# Antibody swaps against a Geotrichum candidum glutaredoxin domain-containing protein

The target is a glutaredoxin domain-containing protein from Geotrichum candidum: MANQQLRAKIEATIKEFPVVVYSKSYCPYCQRTKALLRSLDVEGLKVFELDTLGDEGKQIQDELYEITGQRTVPNIFIGGKHIGGNSDLQQLESSGKLKDLLKEAGAL

The starting Fv, numbered sequentially along each chain: VH: QVQLVESGGGVVQPGRSLRLSCAASGFTVNDYWMHWVRQTTGKGLEWVAIILAGTDRTYYADSVKGRLTISRDNSKNTLYLQMNSLRVEDTALYYCARFNLTVDEPIEGFDIWGQGTMVTVSS VL: DIQMTQSPSTLSASVGDRVTITCRASQSIDIEPAWYQQKPGKAPNLLIYKTSNLQSGVPSRFSGSGSGTEFTLTISSLQPDDFATYYCQQFLDGYTFGQGTRVEIK

Structure prediction before any mutation:
Amino acid sequence: MANQQLRAKIEATIKEFPVVVYSKSYCPYCQRTKALLRSLDVEGLKVFELDTLGDEGKQIQDELYEITGQRTVPNIFIGGKHIGGNSDLQQLESSGKLKDLLKEAGAL
Amino acid sequence: QVQLVESGGGVVQPGRSLRLSCAASGFTVNDYWMHWVRQTTGKGLEWVAIILAGTDRTYYADSVKGRLTISRDNSKNTLYLQMNSLRVEDTALYYCARFNLTVDEPIEGFDIWGQGTMVTVSS
Amino acid sequence: DIQMTQSPSTLSASVGDRVTITCRASQSIDIEPAWYQQKPGKAPNLLIYKTSNLQSGVPSRFSGSGSGTEFTLTISSLQPDDFATYYCQQFLDGYTFGQGTRVEIK
């Protein structure tokens, strides 16, 4: 019951914002993700610092694992699509695909 | 040269307090994620605490929460570890360490360490 | 937190030997770990970052590799300067070190 409500909230968030990053403020890879996205002047970037949300942050992380199979942060969504972690985002940038995805999502 | 120098270690009884300092030169501590890491012969390296670049946000290992406090004085370019309610298991060599995460340098890791300051907690 | 388990805990070797140290993560990690060398009485030194990138000044006989849950540090031809303790570290979820591998002269 609580997981169903939380899942619906997460899915609504991913749909509402062009780019969503679930993050922890002390995670170096999360900082790399945020730095890359900010360097591209992304519009509609929503960041959730799960470490600041107490028990709810833990619940969100567990539900993201159920939805995506990924427990780790950063956990990245662009245009409602699960991108993965920092290495996945950096690979999209290095291959030249990241800007196209961001444009499709309305973030550029 | 880039350098970190710890001080303030010593021998103290359980339940007492101690304050460690870490003086930095050659770089600005506020620009980096700064950490304390401790070492024992039995357990090796153990992360203790972080203070984030440009903010006063701090995070701690579970074993030290509520007893140890990391802080920074930007005017002195110095990192601190306030240690309260010390326990025998806090006995360790304490290092301050710089985590390199700048956009201009691709290094991801603790690239600068001090030489450490010894804290011994015994009756 | 993700735990890092190193093997072996102690390794005896001769100058010229090929040495391999393994580090296993308790979960698959997205980013590859760092490795540190610590000589007696000295602070740790960053040796390798992102699994395989050598820090400036590190001899080319050191190399790192791995993915997923298993990572290795290799010294292709052990030198007298390499007798030290080696630590792996992850920082994807928490900041955790392996317990260390002490490399000794045989």
């Amino acid at each position: 019951m609580a997981n169903q409500q939380l899942r619906a909230k997460i899915e609504a968030t991913i749909k509402e914002f062009p780019v969503v990053v679930y993050s922890k403020s002390y995670c170096p890879y999360c900082q790399r993700t945020k730095a890359l996205l900010r360097s591209l002047d992304v519009e509609g970037l929503k960041v959730f610092e799960l470490d600041t949300l107490g028990d709810e942050g833990k619940q969100i992380q567990d539900e993201l694992y159920e939805i995506t199979g990924q427990r780790t942060v950063p956990n990245i969504f662009i245009g409602g699509k699960h991108i993965g972690g920092n290495s996945d985002l950096q690979q999209l940038e290095s291959s030249g695909k990241l800007k196209d995805l961001l444009k499709e999502a309305g973030a550029l | 040269q880039v350098q970190l120098v710890e001080s303030g270690g010593g021998v103290v009884q359980p339940g007492r307090s101690l304050r460690l300092s870490c003086a930095a030169s050659g770089f600005t501590v506020n620009d980096y994620w700064m950490h304390w890491v401790r070492q024992t012969t039995g357990k090796g390296l153990e992360w203790v605490a972080i203070i984030l670049a440009g903010t006063d946000r701090t995070y701690y290992a579970d074993s030290v929460k509520g007893r140890l406090t990391i802080s920074r004085d930007n005017s002195k370019n110095t990192l601190y570890l306030q240690m309260n309610s010390l326990r025998v298991e806090d006995t360790a060599l304490y290092y301050c360490a710089r985590f390199n995460l700048t956009v201009d340098e691709p290094i991801e890791g603790f690239d600068i360490w001090g030489q450490g300051t010894m804290v011994t907690v015994s009756s | 937190d993700i735990q890092m388990t190193q093997s072996p805990s102690t390794l005896s070797a001769s100058v010229g030997d090929r040495v391999t140290i393994t580090c296993r993560a308790s979960q698959s990690i997205d980013i590859e770990p760092a490795w540190y060398q610590q000589k007696p009485g000295k602070a740790p030194n960053l040796l390798i970052y992102k699994t395989s990138n050598l820090q400036s000044g590190v001899p080319s006989r050191f190399s790192g590799s791995g993915s997923g849950t298993e990572f290795t540090l290799t010294i292709s031809s052990l030198q007298p300067d390499d007798f030290a303790t080696y630590y792996c570290q992850q920082f994807l979820d928490g900041y955790t070190f392996g317990q260390g591998t002490r490399v000794e002269i045989k």

All structures and binding effects here are model predictions, so experiments could show something different.

## CDR-L3 at target P28 and Y29

The first mutant is light-chain L92V, in CDR-L3, where the leucine packs against target Y29 and T72. In this binder, the swap is predicted to leave binding unchanged, so it is not kept. Valine reaches the same residues, which suggests a shorter aliphatic side chain is enough.

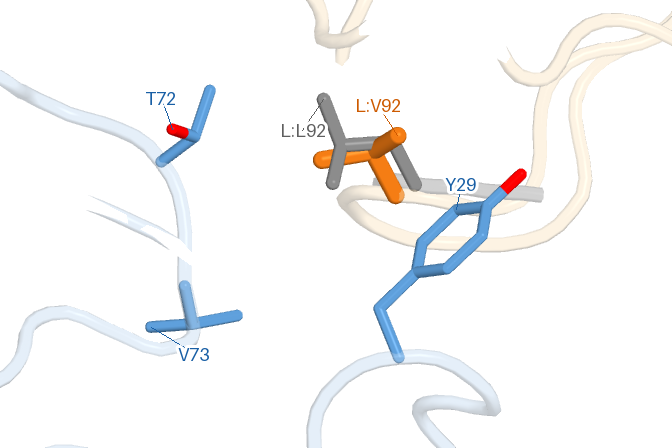
Light-chain L92V near target Y29, T72 and V73, with the old side chain gray, the new one orange and target residues blue. Throughout, dashed lines are the polar contacts of just the one model drawn; the text goes by what most predictions agree on, which may be fewer bonds.

Next door, light-chain F91N replaces a ring resting on target P28 and Y29, both in a helix. Computed against the running best, the outcome is negative for binding. The asparagine cannot be placed with confidence, but a polar amide is probably a poor partner for those rings.

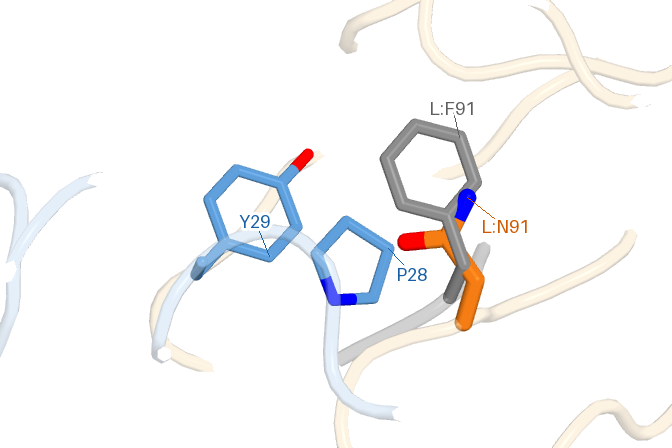
Light-chain F91N beside target P28 and Y29.

Light-chain F91V trades the same ring for a small hydrophobic group. In the model, this mutant seems to bind about as strongly as the running best, and F91 stays. Valine holds target P28 but gives up Y29. Light-chain E32 gains a salt bridge to target R32, while heavy-chain L101 and T102 lose contacts with that arginine. Taken with the asparagine result, hydrophobicity appears to matter more than aromaticity here.

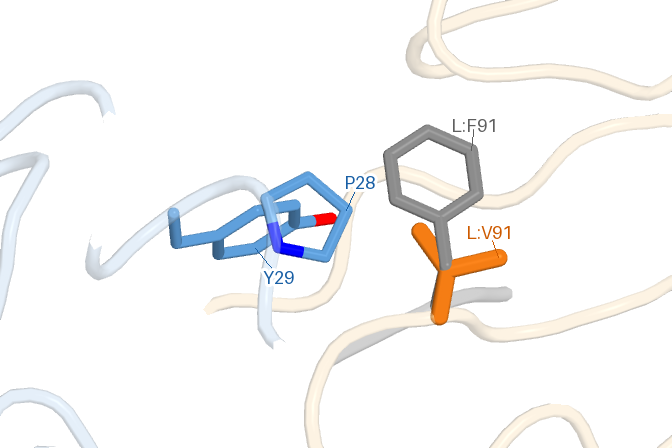
Light-chain F91V beside target P28 and Y29.

## The edges of CDR-H3 and CDR-L3

Heavy-chain V103E changes a CDR-H3 residue that only grazes target R32 and A35. Predicted affinity is similar to that of the running best, and the swap is dropped. You might expect glutamate to pair with the arginine, but it finds no stable partner, and heavy-chain T102 loses its backbone hydrogen bond to target R32.

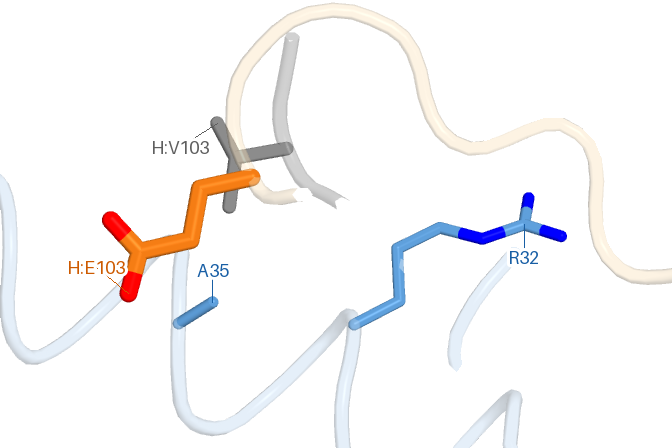
Heavy-chain V103E near target R32 and A35.

The light-chain D93E mutant lengthens a CDR-L3 acid that forms a salt bridge with target K24. It is computed to be neither a stronger nor a weaker binder, so D93 remains. Glutamate keeps the bridge and adds a hydrogen bond to target Q61. Such bonds often merely replace bonds to water, which could explain the flat result.

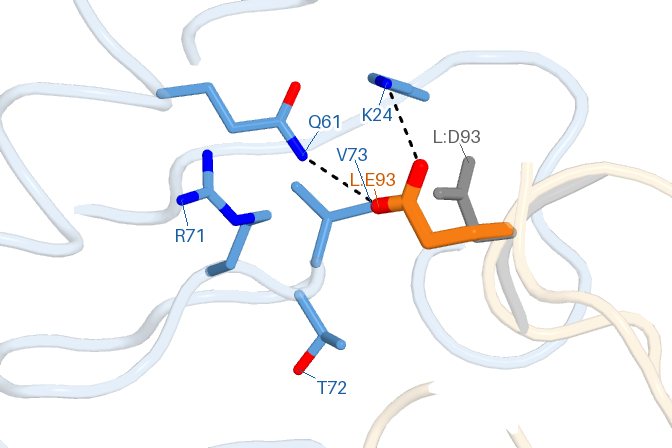
Light-chain D93E with target K24, Q61, R71, T72 and V73.

## CDR-L1 and neighboring CDR-L3

Light-chain I29G removes a CDR-L1 side chain that has no lasting contact with the target. Introduce it and you get a large improvement in predicted binding, making this mutant the running best. Glycine has no steady contact either, but the adjacent light-chain D30 now packs against target S87. Meanwhile, heavy-chain Y59 loses its hydrogen bond to target S25, and heavy-chain L101 and T102 lose contacts with target R32. These changes do not readily explain so large a gain. Possibly glycine lets the loop settle more comfortably against the target.

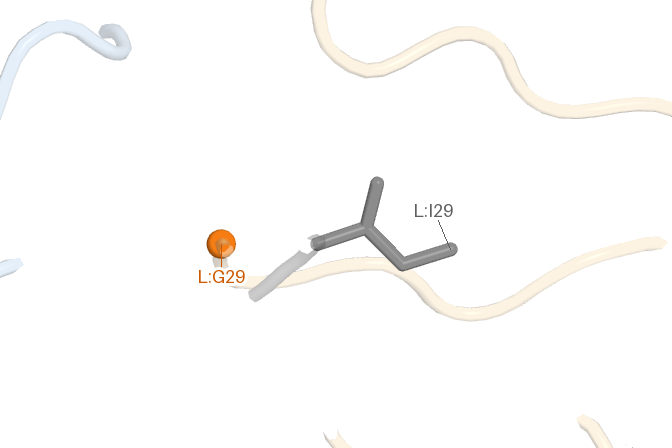
Light-chain I29G, with no target residue close enough to draw.

With G29 carried forward, light-chain Y95P replaces a CDR-L3 tyrosine that hydrogen-bonds to the backbone of target Y26 and packs on P28. The swap reduces predicted binding. Proline makes no steady target contact, and a regained salt bridge between light-chain D93 and target K24 does not compensate. Lost packing is a likely cause, and proline may also strain the loop.

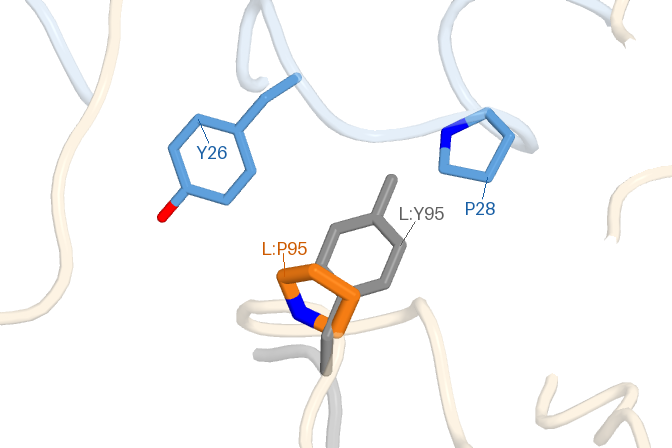
Light-chain Y95P near target Y26 and P28.

Light-chain L92F puts a ring where leucine meets target Y29 and T72. Against the running best, the computed effect on binding is negative. Phenylalanine touches the same residues, but light-chain D30 loses a hydrogen bond to the backbone of target N86. Since valine was tolerated earlier, extra bulk may be nudging CDR-L1 out of position.

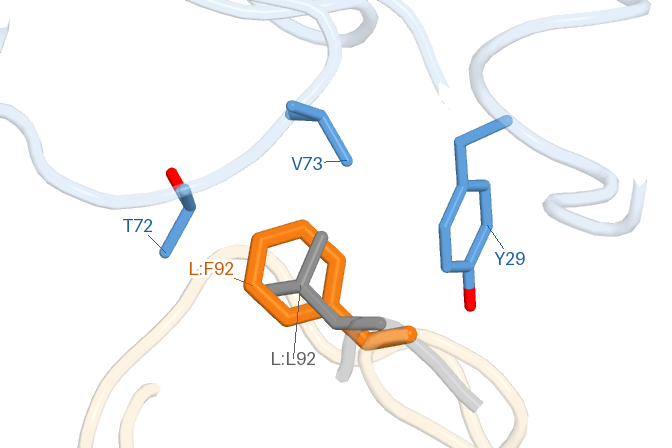
Light-chain L92F with target Y29, T72 and V73.

In CDR-L1, light-chain S28Q extends a serine that just brushes target T72. The mutant looks to bind about as strongly as the running best in the model and is set aside. Glutamine makes the same marginal contact, so its added length apparently finds nothing useful.

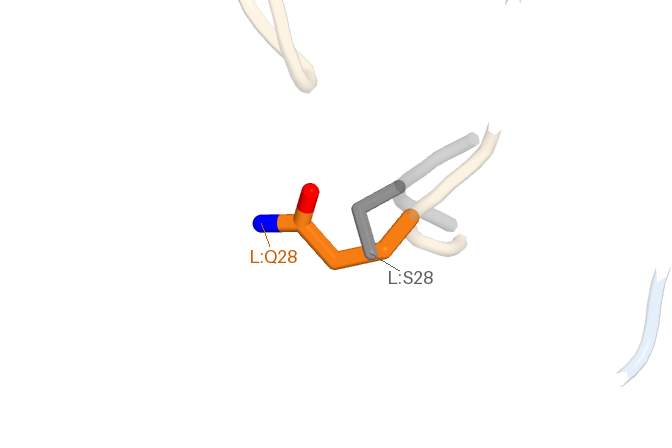
Light-chain S28Q, with no target residue within drawing range.

Light-chain Y95F removes the hydroxyl from the tyrosine lying against target Y26 and P28. Predicted affinity is similar, and the tyrosine stays. The hydrogen bond is gone, the ring only skims those residues, and heavy-chain I50 loses contact with target Y26. The hydrogen bond thus seems dispensable as long as a large hydrophobic ring occupies the space.

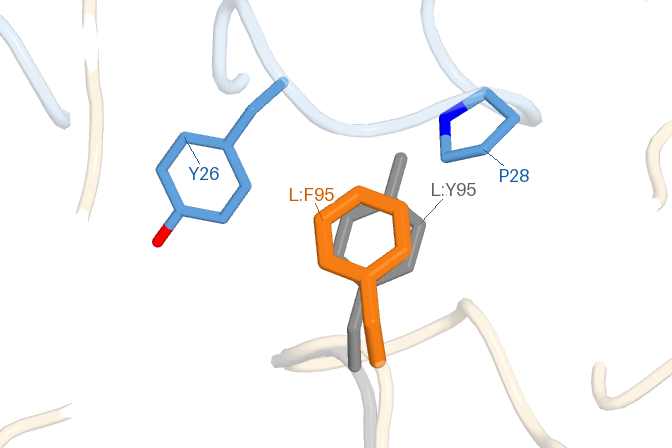
Light-chain Y95F near target Y26 and P28.

The light-chain S28G mutant strips away the serine side chain at the fringe of target T72. It is modelled as neither stronger nor weaker than the running best and is not adopted. The faint contact disappears, apparently at no cost. Extra flexibility alone does not seem to help at this spot in CDR-L1.

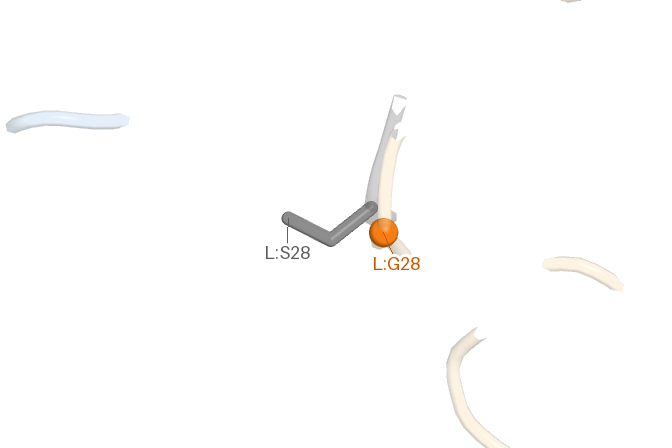
Light-chain S28G, shown without target residues because none is near enough.

Light-chain Y95H brings a smaller, more polar ring to the site by target Y26 and P28. What you get is a decline in predicted binding. Histidine keeps the hydrogen bond to the Y26 backbone but stops packing on P28. Heavy-chain I50 also loses target Y26, and light-chain F91 loses target Y29. Phenylalanine was tolerated without the bond while histidine fares worse with it, so hydrophobic bulk is probably what this position supplies.

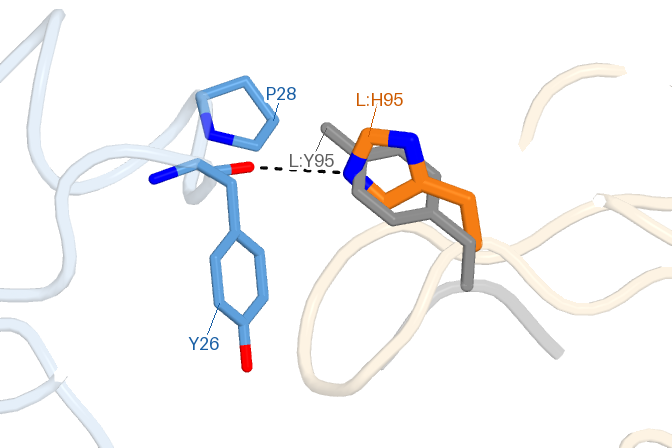
Light-chain Y95H near target Y26 and P28.

## The surfaces around target Y26 and T72

Heavy-chain I50L shifts the branch point of a CDR-H2 side chain packed against target Y26. In this binder, it does not alter computed binding, so I50 is retained. Leucine still meets Y26. Heavy-chain L52 loses target S25 and Y26 while heavy-chain L101 regains target R32, changes that may roughly cancel.

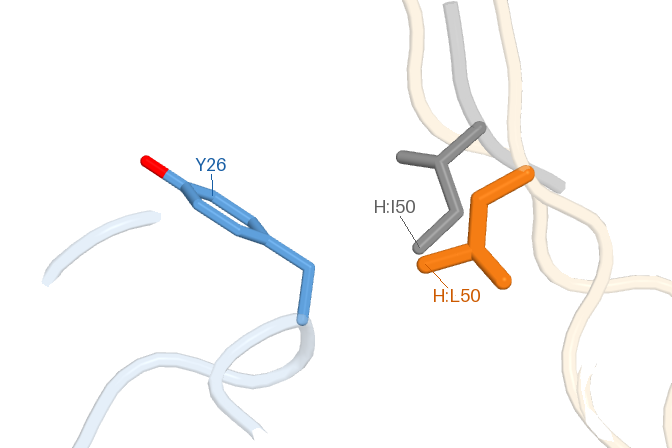
Heavy-chain I50L against target Y26.

Light-chain S28R places a positive charge where serine lightly touches target T72. The computed outcome is flat for binding, and S28 stays. Arginine likewise only grazes T72, and heavy-chain R57 loses a hydrogen bond to target S25. With glutamine, glycine and arginine all neutral, this position probably lies outside the working interface.

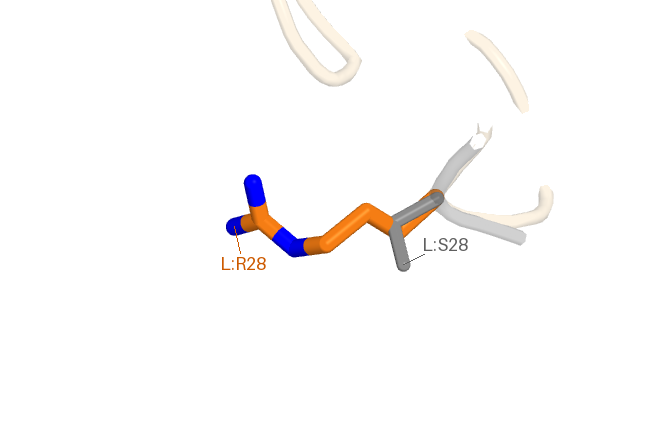
Light-chain S28R, with no target residue near enough to appear.

Light-chain L92Y swaps the leucine against target Y29 and T72 for a hydroxyl-bearing ring. This mutant is predicted to bind far less strongly than the running best. Tyrosine keeps both contacts, and hydrogen bonds appear from light-chain Q27 to target R71 and from heavy-chain Y59 to target S25. However, light-chain E32 stops packing on target Y29, and heavy-chain L52 comes away from target S25 and Y26. The trend from valine through tyrosine suggests a size limit, with oversized residues disturbing the fit elsewhere.

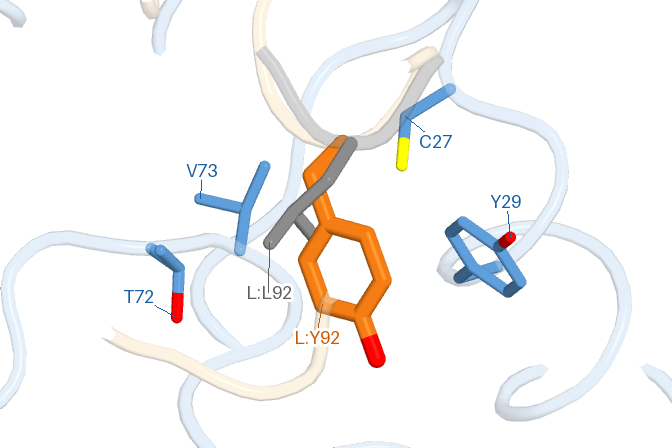
Light-chain L92Y with target C27, Y29, T72 and V73.

Heavy-chain Y59H changes a CDR-H2 tyrosine that, in the running best, packs on target Y26. Predicted affinity is higher, and this mutant becomes the running best. Histidine preserves the packing and adds a hydrogen bond to Y26, a likely source of the gain. Heavy-chain L101 also recovers its contact with target R32, although light-chain D30 now sits near the like-charged target D88.

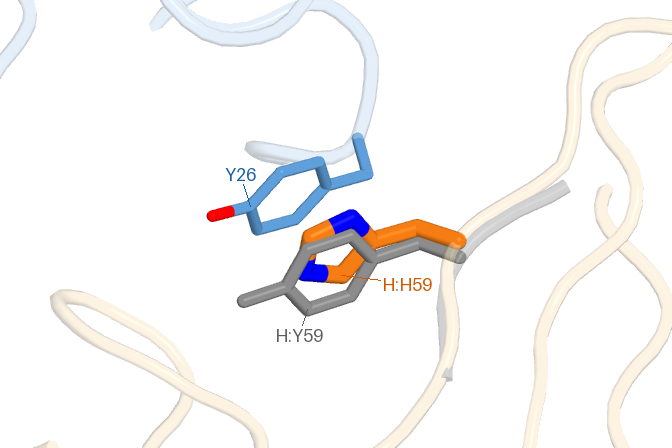
Heavy-chain Y59H against target Y26.

## The whole interface

The best design overall combines light-chain I29G with heavy-chain Y59H. It is predicted to bind far better than the start, with a confidently modelled interface.

Its sequence is: VH: QVQLVESGGGVVQPGRSLRLSCAASGFTVNDYWMHWVRQTTGKGLEWVAIILAGTDRTHYADSVKGRLTISRDNSKNTLYLQMNSLRVEDTALYYCARFNLTVDEPIEGFDIWGQGTMVTVSS VL: DIQMTQSPSTLSASVGDRVTITCRASQSGDIEPAWYQQKPGKAPNLLIYKTSNLQSGVPSRFSGSGSGTEFTLTISSLQPDDFATYYCQQFLDGYTFGQGTRVEIK

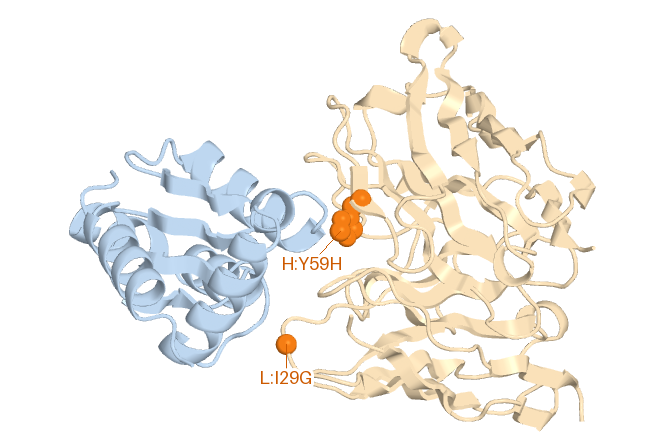
The final complex, with the target pale blue, the binder pale orange and the side chains changed from the start as orange spheres.

The predictions favor hydrophobic cover over target Y26, P28 and Y29. On the light chain, that means phenylalanine or valine at 91, leucine or valine at 92, and tyrosine or phenylalanine at 95. On the heavy chain, isoleucine or leucine suits 50, and histidine at 59 can both pack and hydrogen-bond with target Y26. Heavy-chain W33, L52, F99 and L101 add further packing, and heavy-chain E108 pairs with target R32, though none of these was varied.

In CDR-L1, the model prefers glycine to isoleucine at 29, with light-chain D30 hydrogen-bonding to target N86 and S87. The swaps tried at light-chain 28 and 93 and heavy-chain 103 make little predicted difference. The ones to avoid, by these predictions, are all in CDR-L3: asparagine at 91, aromatic bulk at 92, and proline or histidine at 95.